# Fitting a nanobody to the strands of an acyl dehydratase

A surface made of β-strands is an awkward thing to grip. At this site on an acyl dehydratase from Halobacteria, short valine, threonine and alanine side chains sit among glutamates, aspartates and arginines. A binder has to cover the small side chains while accommodating charges of both signs.

The target sequence: MPPQEGDTHVVERSFSPETVRQFADLSGDDQPRHTEPDPDGRLLVHGLLTATLPTEVGGELGVLGRTFEFEFHRPVYTGQTVRCACVVEAVEETDDRYDLTVGVTCTRDGDVVMTGSVTGIVEG

The starting binder, a 119-residue nanobody: QVQLVESGGGLVQPGGSLRLSCAASGSTSGIQVMGWYRQAPGEQRESVASMIVDRYPDYADSVKGRFTISRDNAKNTVALQMNSLKPEDTAVYYCHALYRRGGRAPEYWGQGTQVTVSS

The predicted pose of the binder on its target:
């Protein structure tokens, strides 16, 4: 089916301390907030690790992402479940593809942690 | 610019119910999230519930099963049905809206409405 405005996809994920440490190593952002547990045994999840949730949606839909804009509003800690909703806001059809604009909203326990906009394409 | 106006707060006995409502006006076409936060005296403001567009609710653990958020896009309103109220639900409840434009997402807040759960 061709993509349509209003199409919505939701993913949920929590990040383990192991995953956060691996991302710290991979990304080079190994500040103590990401690698040393707080008094509750939690690590701060990198904003860009949270941003992998919309990329997972893009992978499932066959979207080649072209631009990504994100704003990080509130912290996410290991063990917390992040719920990411991706809504197709615009579709422009061309001869051999669809150009998409996708709105991204992530929450944790009702609290908005990240918002964003992704543009990309799906080949027809 | 978005303006948010809450209604429905009040005094209720433990175990009772209240329904909060919030109407959004102004440049509302960009609103992506509407929801509710609360703040009790001496505490930080905390999320209660949010509705992404008109169909993806998310809730704080402390209110799951007792509170229900709903949204009516035709009226640009969001409501919070609060059942089985407890004294610890006493707080000022703030309507919240997030207006997303590109990568920027300013947040808007209502004036707050007091909910008091007391015998």

Residues are numbered sequentially along each chain, without an antibody numbering scheme. All structures and binding effects here are computed, with nothing measured in the lab. At each step, a script makes one or more swaps in the current lead, the best design so far.

## Step 1: I52→L

I52, in the binder's CDR2 loop, rests against target A85, T105 and T107. Introduced into this binder, I52→L is predicted to impair binding severely. No reliable bound structure emerges, so contacts cannot explain why moving a methyl branch costs so much.

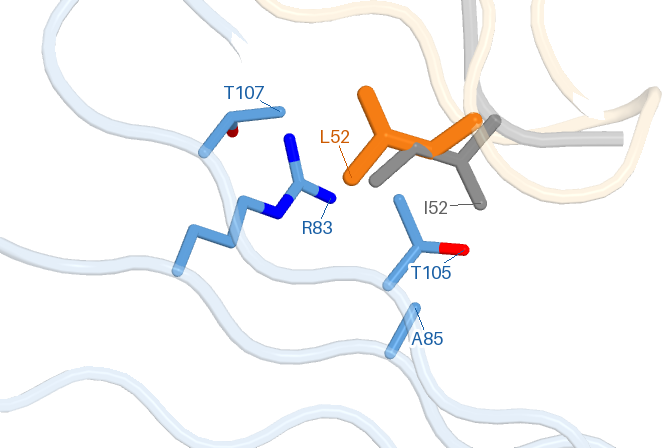
I52→L near target R83, A85, T105 and T107, with the old side chain gray, the new one orange and target residues blue. In every panel, a dashed line is a polar contact in that particular model; the discussion ignores those that don't recur across predictions.

## Step 2: Y56→W/A105→L

Binder Y56 touches target T8 and V10, while A105, in CDR3, touches target T115 and makes a backbone hydrogen bond to E71. Against the current lead, Y56→W/A105→L is predicted to be weaker. Its placement on the target is uncertain. Both swaps add bulk, and neither can be blamed individually.

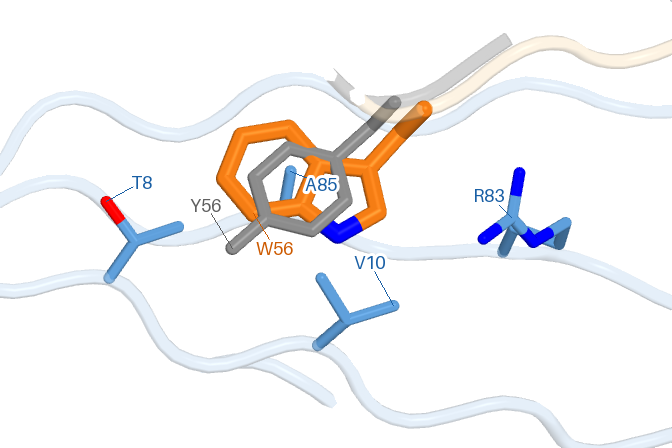
Y56→W beside target T8, V10, R83 and A85.

## Step 3: G103→Y

The backbone of binder G103, in CDR3, hydrogen-bonds to target E69. Our model suggests that G103→Y greatly hinders recognition, and it finds no dependable binding arrangement. Glycine may allow a loop shape that tyrosine resists. The starting design remains the current lead.

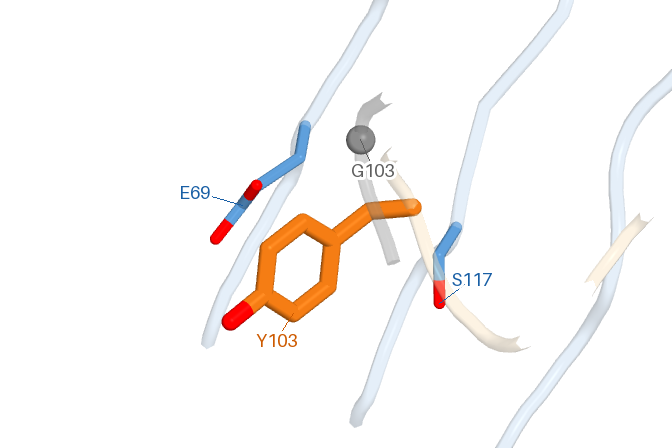
G103→Y near target E69 and S117.

## Step 4: I52→L/R100→N

Binder I52 sits against target A85, T105 and T107, and R100, in CDR3, forms a salt bridge with target E89. With I52→L/R100→N, predicted binding comes out stronger than for the current lead, and both swaps carry forward.

L52 contacts target R83, A85 and T105. N100 trades the salt bridge for hydrogen bonds to target T105 and the V104 backbone, and also touches T115. Since leucine alone fares badly, asparagine makes the difference in its presence, plausibly because a short amide anchors CDR3 close to the strand. Whether leucine itself helps is unresolved.

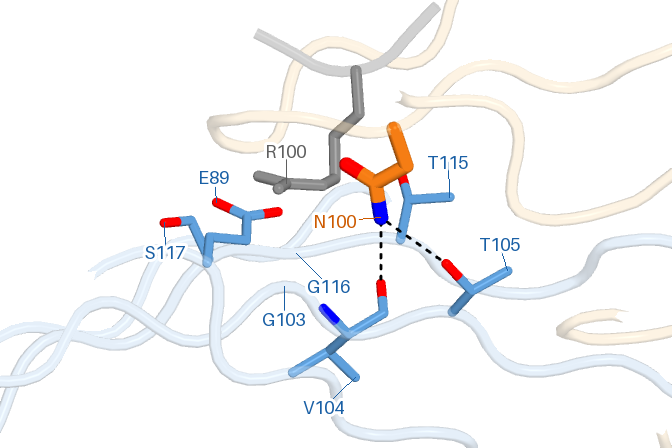
R100→N among target E89, V104, T105 and T115.

## Step 5: L52→Q

Binder L52 now covers target R83, A85 and T105. In this binder, L52→Q sharply impairs modelled binding and is dropped. The complex cannot be placed with confidence, but a polar amide probably suits the patch around target A85 poorly.

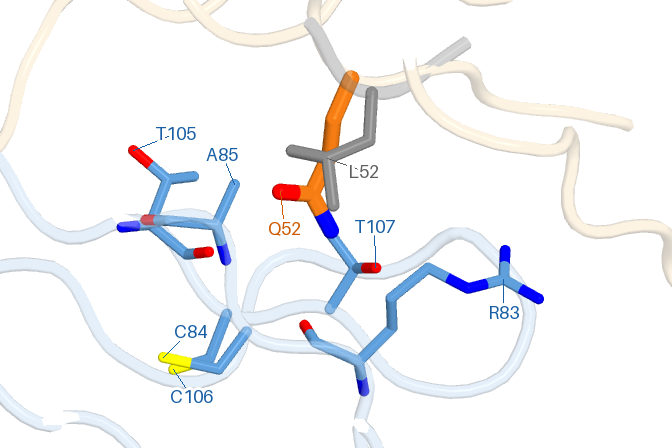
L52→Q, overlaid on the earlier design's pose, near target R83, A85, T105 and T107.

## Step 6: Y56→W

Binder Y56, in CDR2, lies against target V10 and R83. Compared with the current lead, Y56→W is computed to be about equivalent, so tyrosine stays. The larger ring finds only the same partners. This casts suspicion on A105→L in step 2, though the background has since changed.

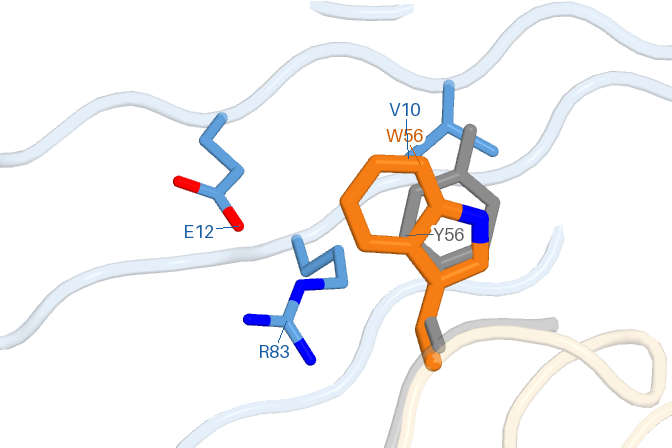
Y56→W beside target V10, E12 and R83.

## Step 7: Q32→V

Binder Q32, in CDR1, leans on target T105. The model suggests that Q32→V enhances recognition, and the swap is kept. Valine touches the same threonine, perhaps matching its methyl group better than a flexible amide does. Nearby, binder L98 gains contact with target T105 as L52 loses it.

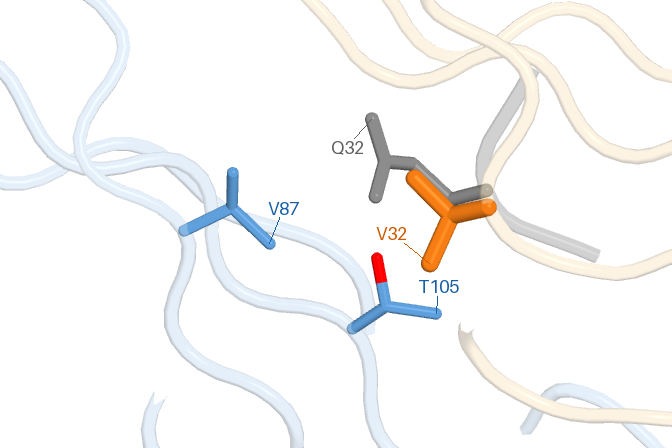
Q32→V next to target V87 and T105.

## Step 8: P57→I

Binder P57, in CDR2, hydrogen-bonds through its backbone to target R83. With P57→I, computed binding comes out stronger, giving a new lead.

Isoleucine itself only grazes R83. Its neighbor, binder D58, gains a salt bridge to that arginine, escapes the like charge of target D109 and gives up a hydrogen bond to the target's G110 backbone. Removing proline's ring may free the backbone for this better charge pairing.

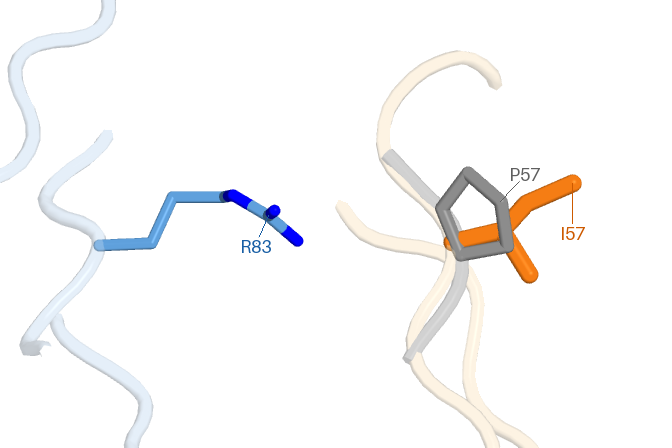
P57→I beside target R83.

## Step 9: L98→N

Binder L98, in CDR3, spans target T105, V112 and T115. Introducing L98→N is predicted to impair binding, so leucine stays. Asparagine reaches only V112, and the salt bridge from binder E107 to target R74 disappears. A smaller, polar side chain apparently covers this methyl-rich patch poorly.

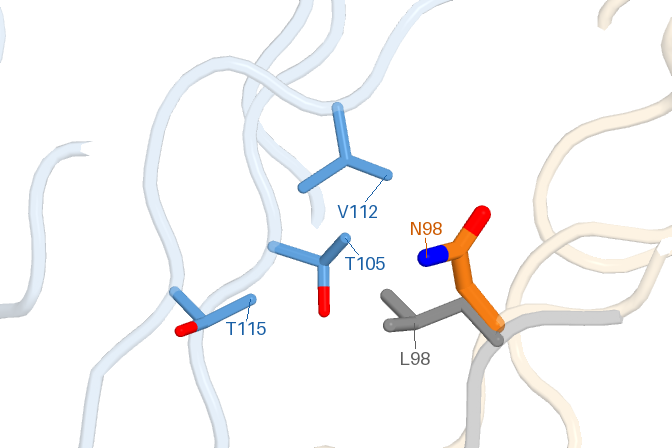
L98→N facing target T105, V112 and T115.

## Step 10: G102→E

Binder G102, in CDR3, makes a backbone hydrogen bond to target E89. Against the current lead, G102→E is predicted to be roughly equivalent and is not adopted. The bond survives, presumably because it needs no particular side chain.

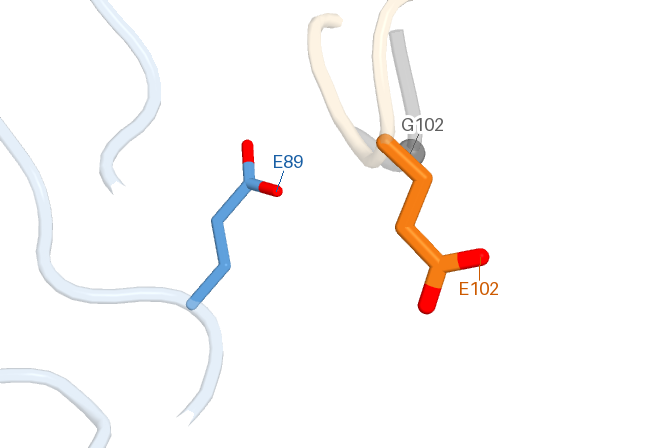
G102→E near target E89.

## Step 11: G102→N

G102→N puts a neutral amide at the same binder position, whose backbone holds target E89. Our model suggests that it leaves recognition essentially unchanged, and glycine stays. The backbone bond persists, and the amide finds no new partner.

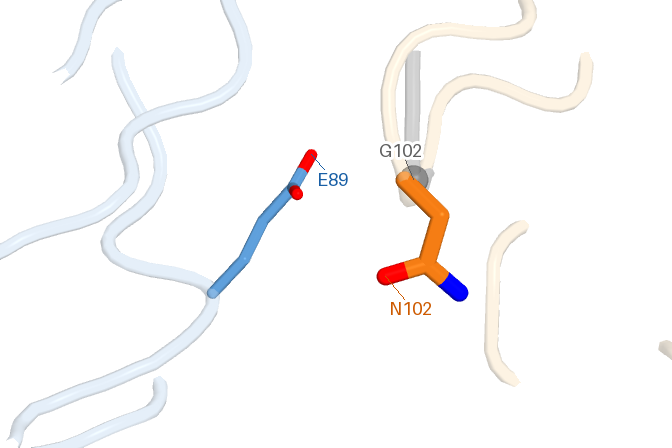
G102→N near target E89.

## Step 12: R101→I/E107→Q

In the binder's CDR3, R101 forms a salt bridge with target E5, lies against E89 and hydrogen-bonds to its backbone. Binder E107 pairs with target R74. With R101→I/E107→Q, predicted binding comes out far weaker, and the pair is discarded.

I101 merely brushes target E89, and Q107 hardly reaches target H73. Losing both salt bridges is the likely cause, though this step cannot divide the cost between them.

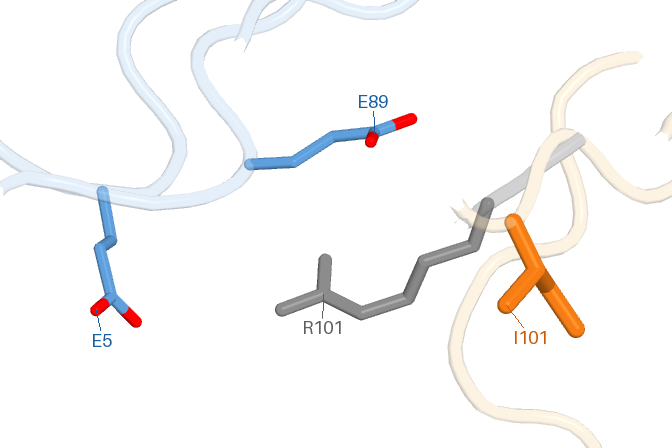
R101→I near target E5 and E89.

## Step 13: L98→F

L98→F offers an aromatic ring where the binder's leucine meets target T105, V112 and T115. In this binder, the swap is expected to impair binding and is set aside. F98 keeps V112 and T115 but loses T105, and binder E107 again parts from target R74. Together with the asparagine result, this suggests that shape matters as well as hydrophobicity.

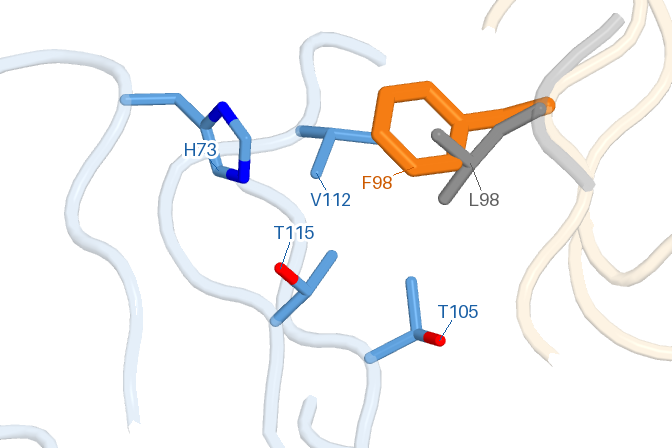
L98→F among target H73, T105, V112 and T115.

## Step 14: R101→E

R101→E reverses the charge of the binder residue that engages target E5 and E89. Versus the current lead, modelled binding is far weaker. Glutamate makes no lasting contact with the target, probably because those acidic residues repel it.

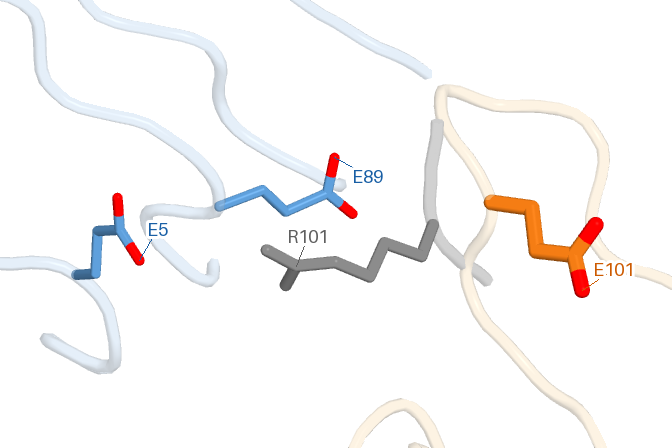
R101→E near target E5 and E89.

## Step 15: R101→N

R101→N replaces the same binder arginine, partner to target E5 and E89, with a short neutral residue. The model suggests that this strongly hinders recognition, so arginine stays. Asparagine scarcely meets E89. Since nonpolar, acidic and polar replacements all appear in much poorer designs, arginine's reach and positive charge probably both count.

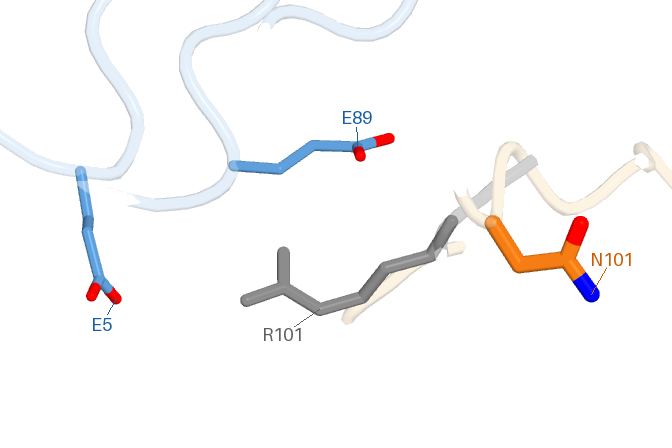
R101→N near target E5 and E89.

## Step 16: G102→R

G102→R adds a positive charge where the binder's backbone bonds to target E89. With this swap, predicted binding comes out about equal to the current lead, which is retained. The backbone bond remains and no salt bridge forms, so side-chain charge seems to matter little here.

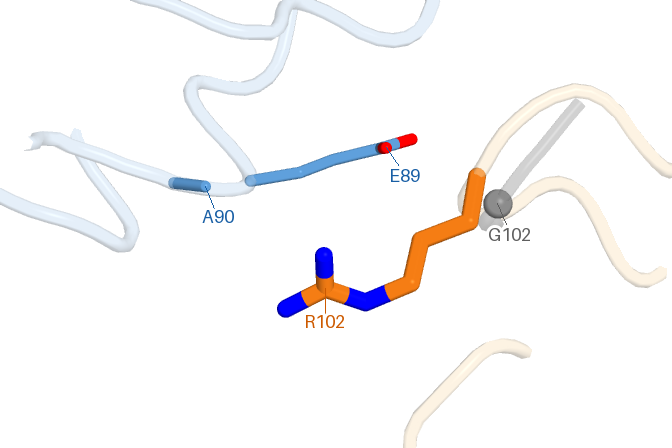
G102→R near target E89 and A90.

## Step 17: Y56→F

Y56→F removes the hydroxyl from the binder ring lying on target V10 and R83. Introduced here, it is predicted to improve binding and is kept. F56 holds both contacts and adds target E12, while binder R55 settles against target V10 and binder D58 against target R83. Since tryptophan brought no gain, a compact, nonpolar ring may simply seat better.

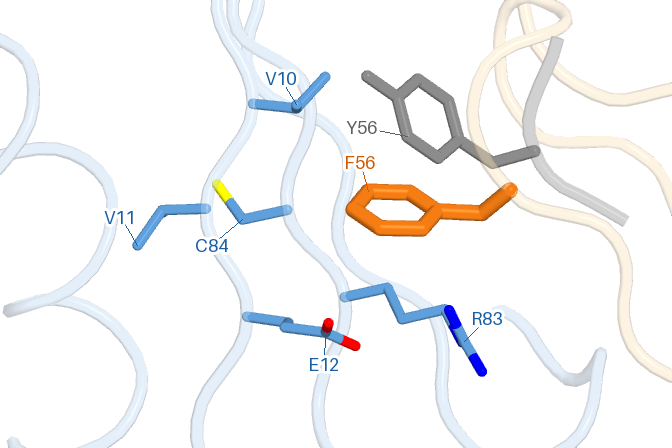
Y56→F beside target V10, E12 and R83.

## The final design: Q32→V/I52→L/Y56→F/P57→I/R100→N

The best design overall has a confidently modelled interface and is predicted to bind far better than the start.

Its sequence: QVQLVESGGGLVQPGGSLRLSCAASGSTSGIVVMGWYRQAPGEQRESVASMLVDRFIDYADSVKGRFTISRDNAKNTVALQMNSLKPEDTAVYYCHALYNRGGRAPEYWGQGTQVTVSS

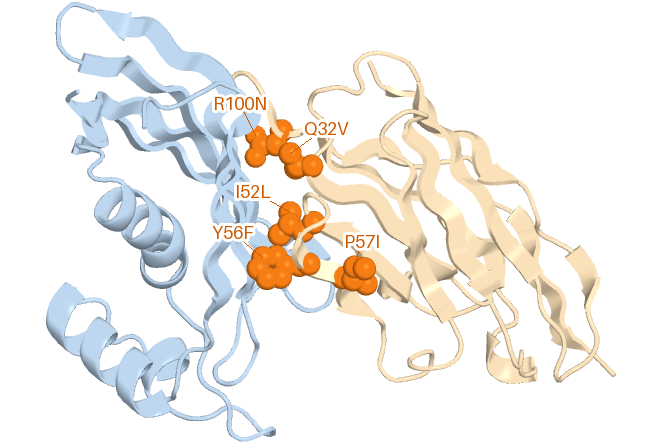
The final complex, with the target pale blue, the binder pale orange and side chains that differ from the start as orange spheres.

## What this target wants

The predictions favor well-fitted nonpolar side chains over the target's small strand residues. On the binder, that means V32 on target T105, L52 around target A85, F56 across target V10, E12 and R83, and L98 over target T105, V112 and T115. Leucine at 52 is supported only alongside N100.

They also favor specific polar anchors. Binder N100 hydrogen-bonds to target V104 and T105, and the long, positive R101 engages target E89, although its salt bridge to E5 is absent from the final model. The binder's acidic D58 and E107 pair with target R83 and R74 respectively, the former once isoleucine replaces P57.

Binder position 102 binds through its backbone and tolerates every swap tried. Elsewhere on the binder, the predictions argue against glutamine at 52, asparagine or phenylalanine at 98, giving up arginine at 101 and, at least in the starting design, tyrosine at 103.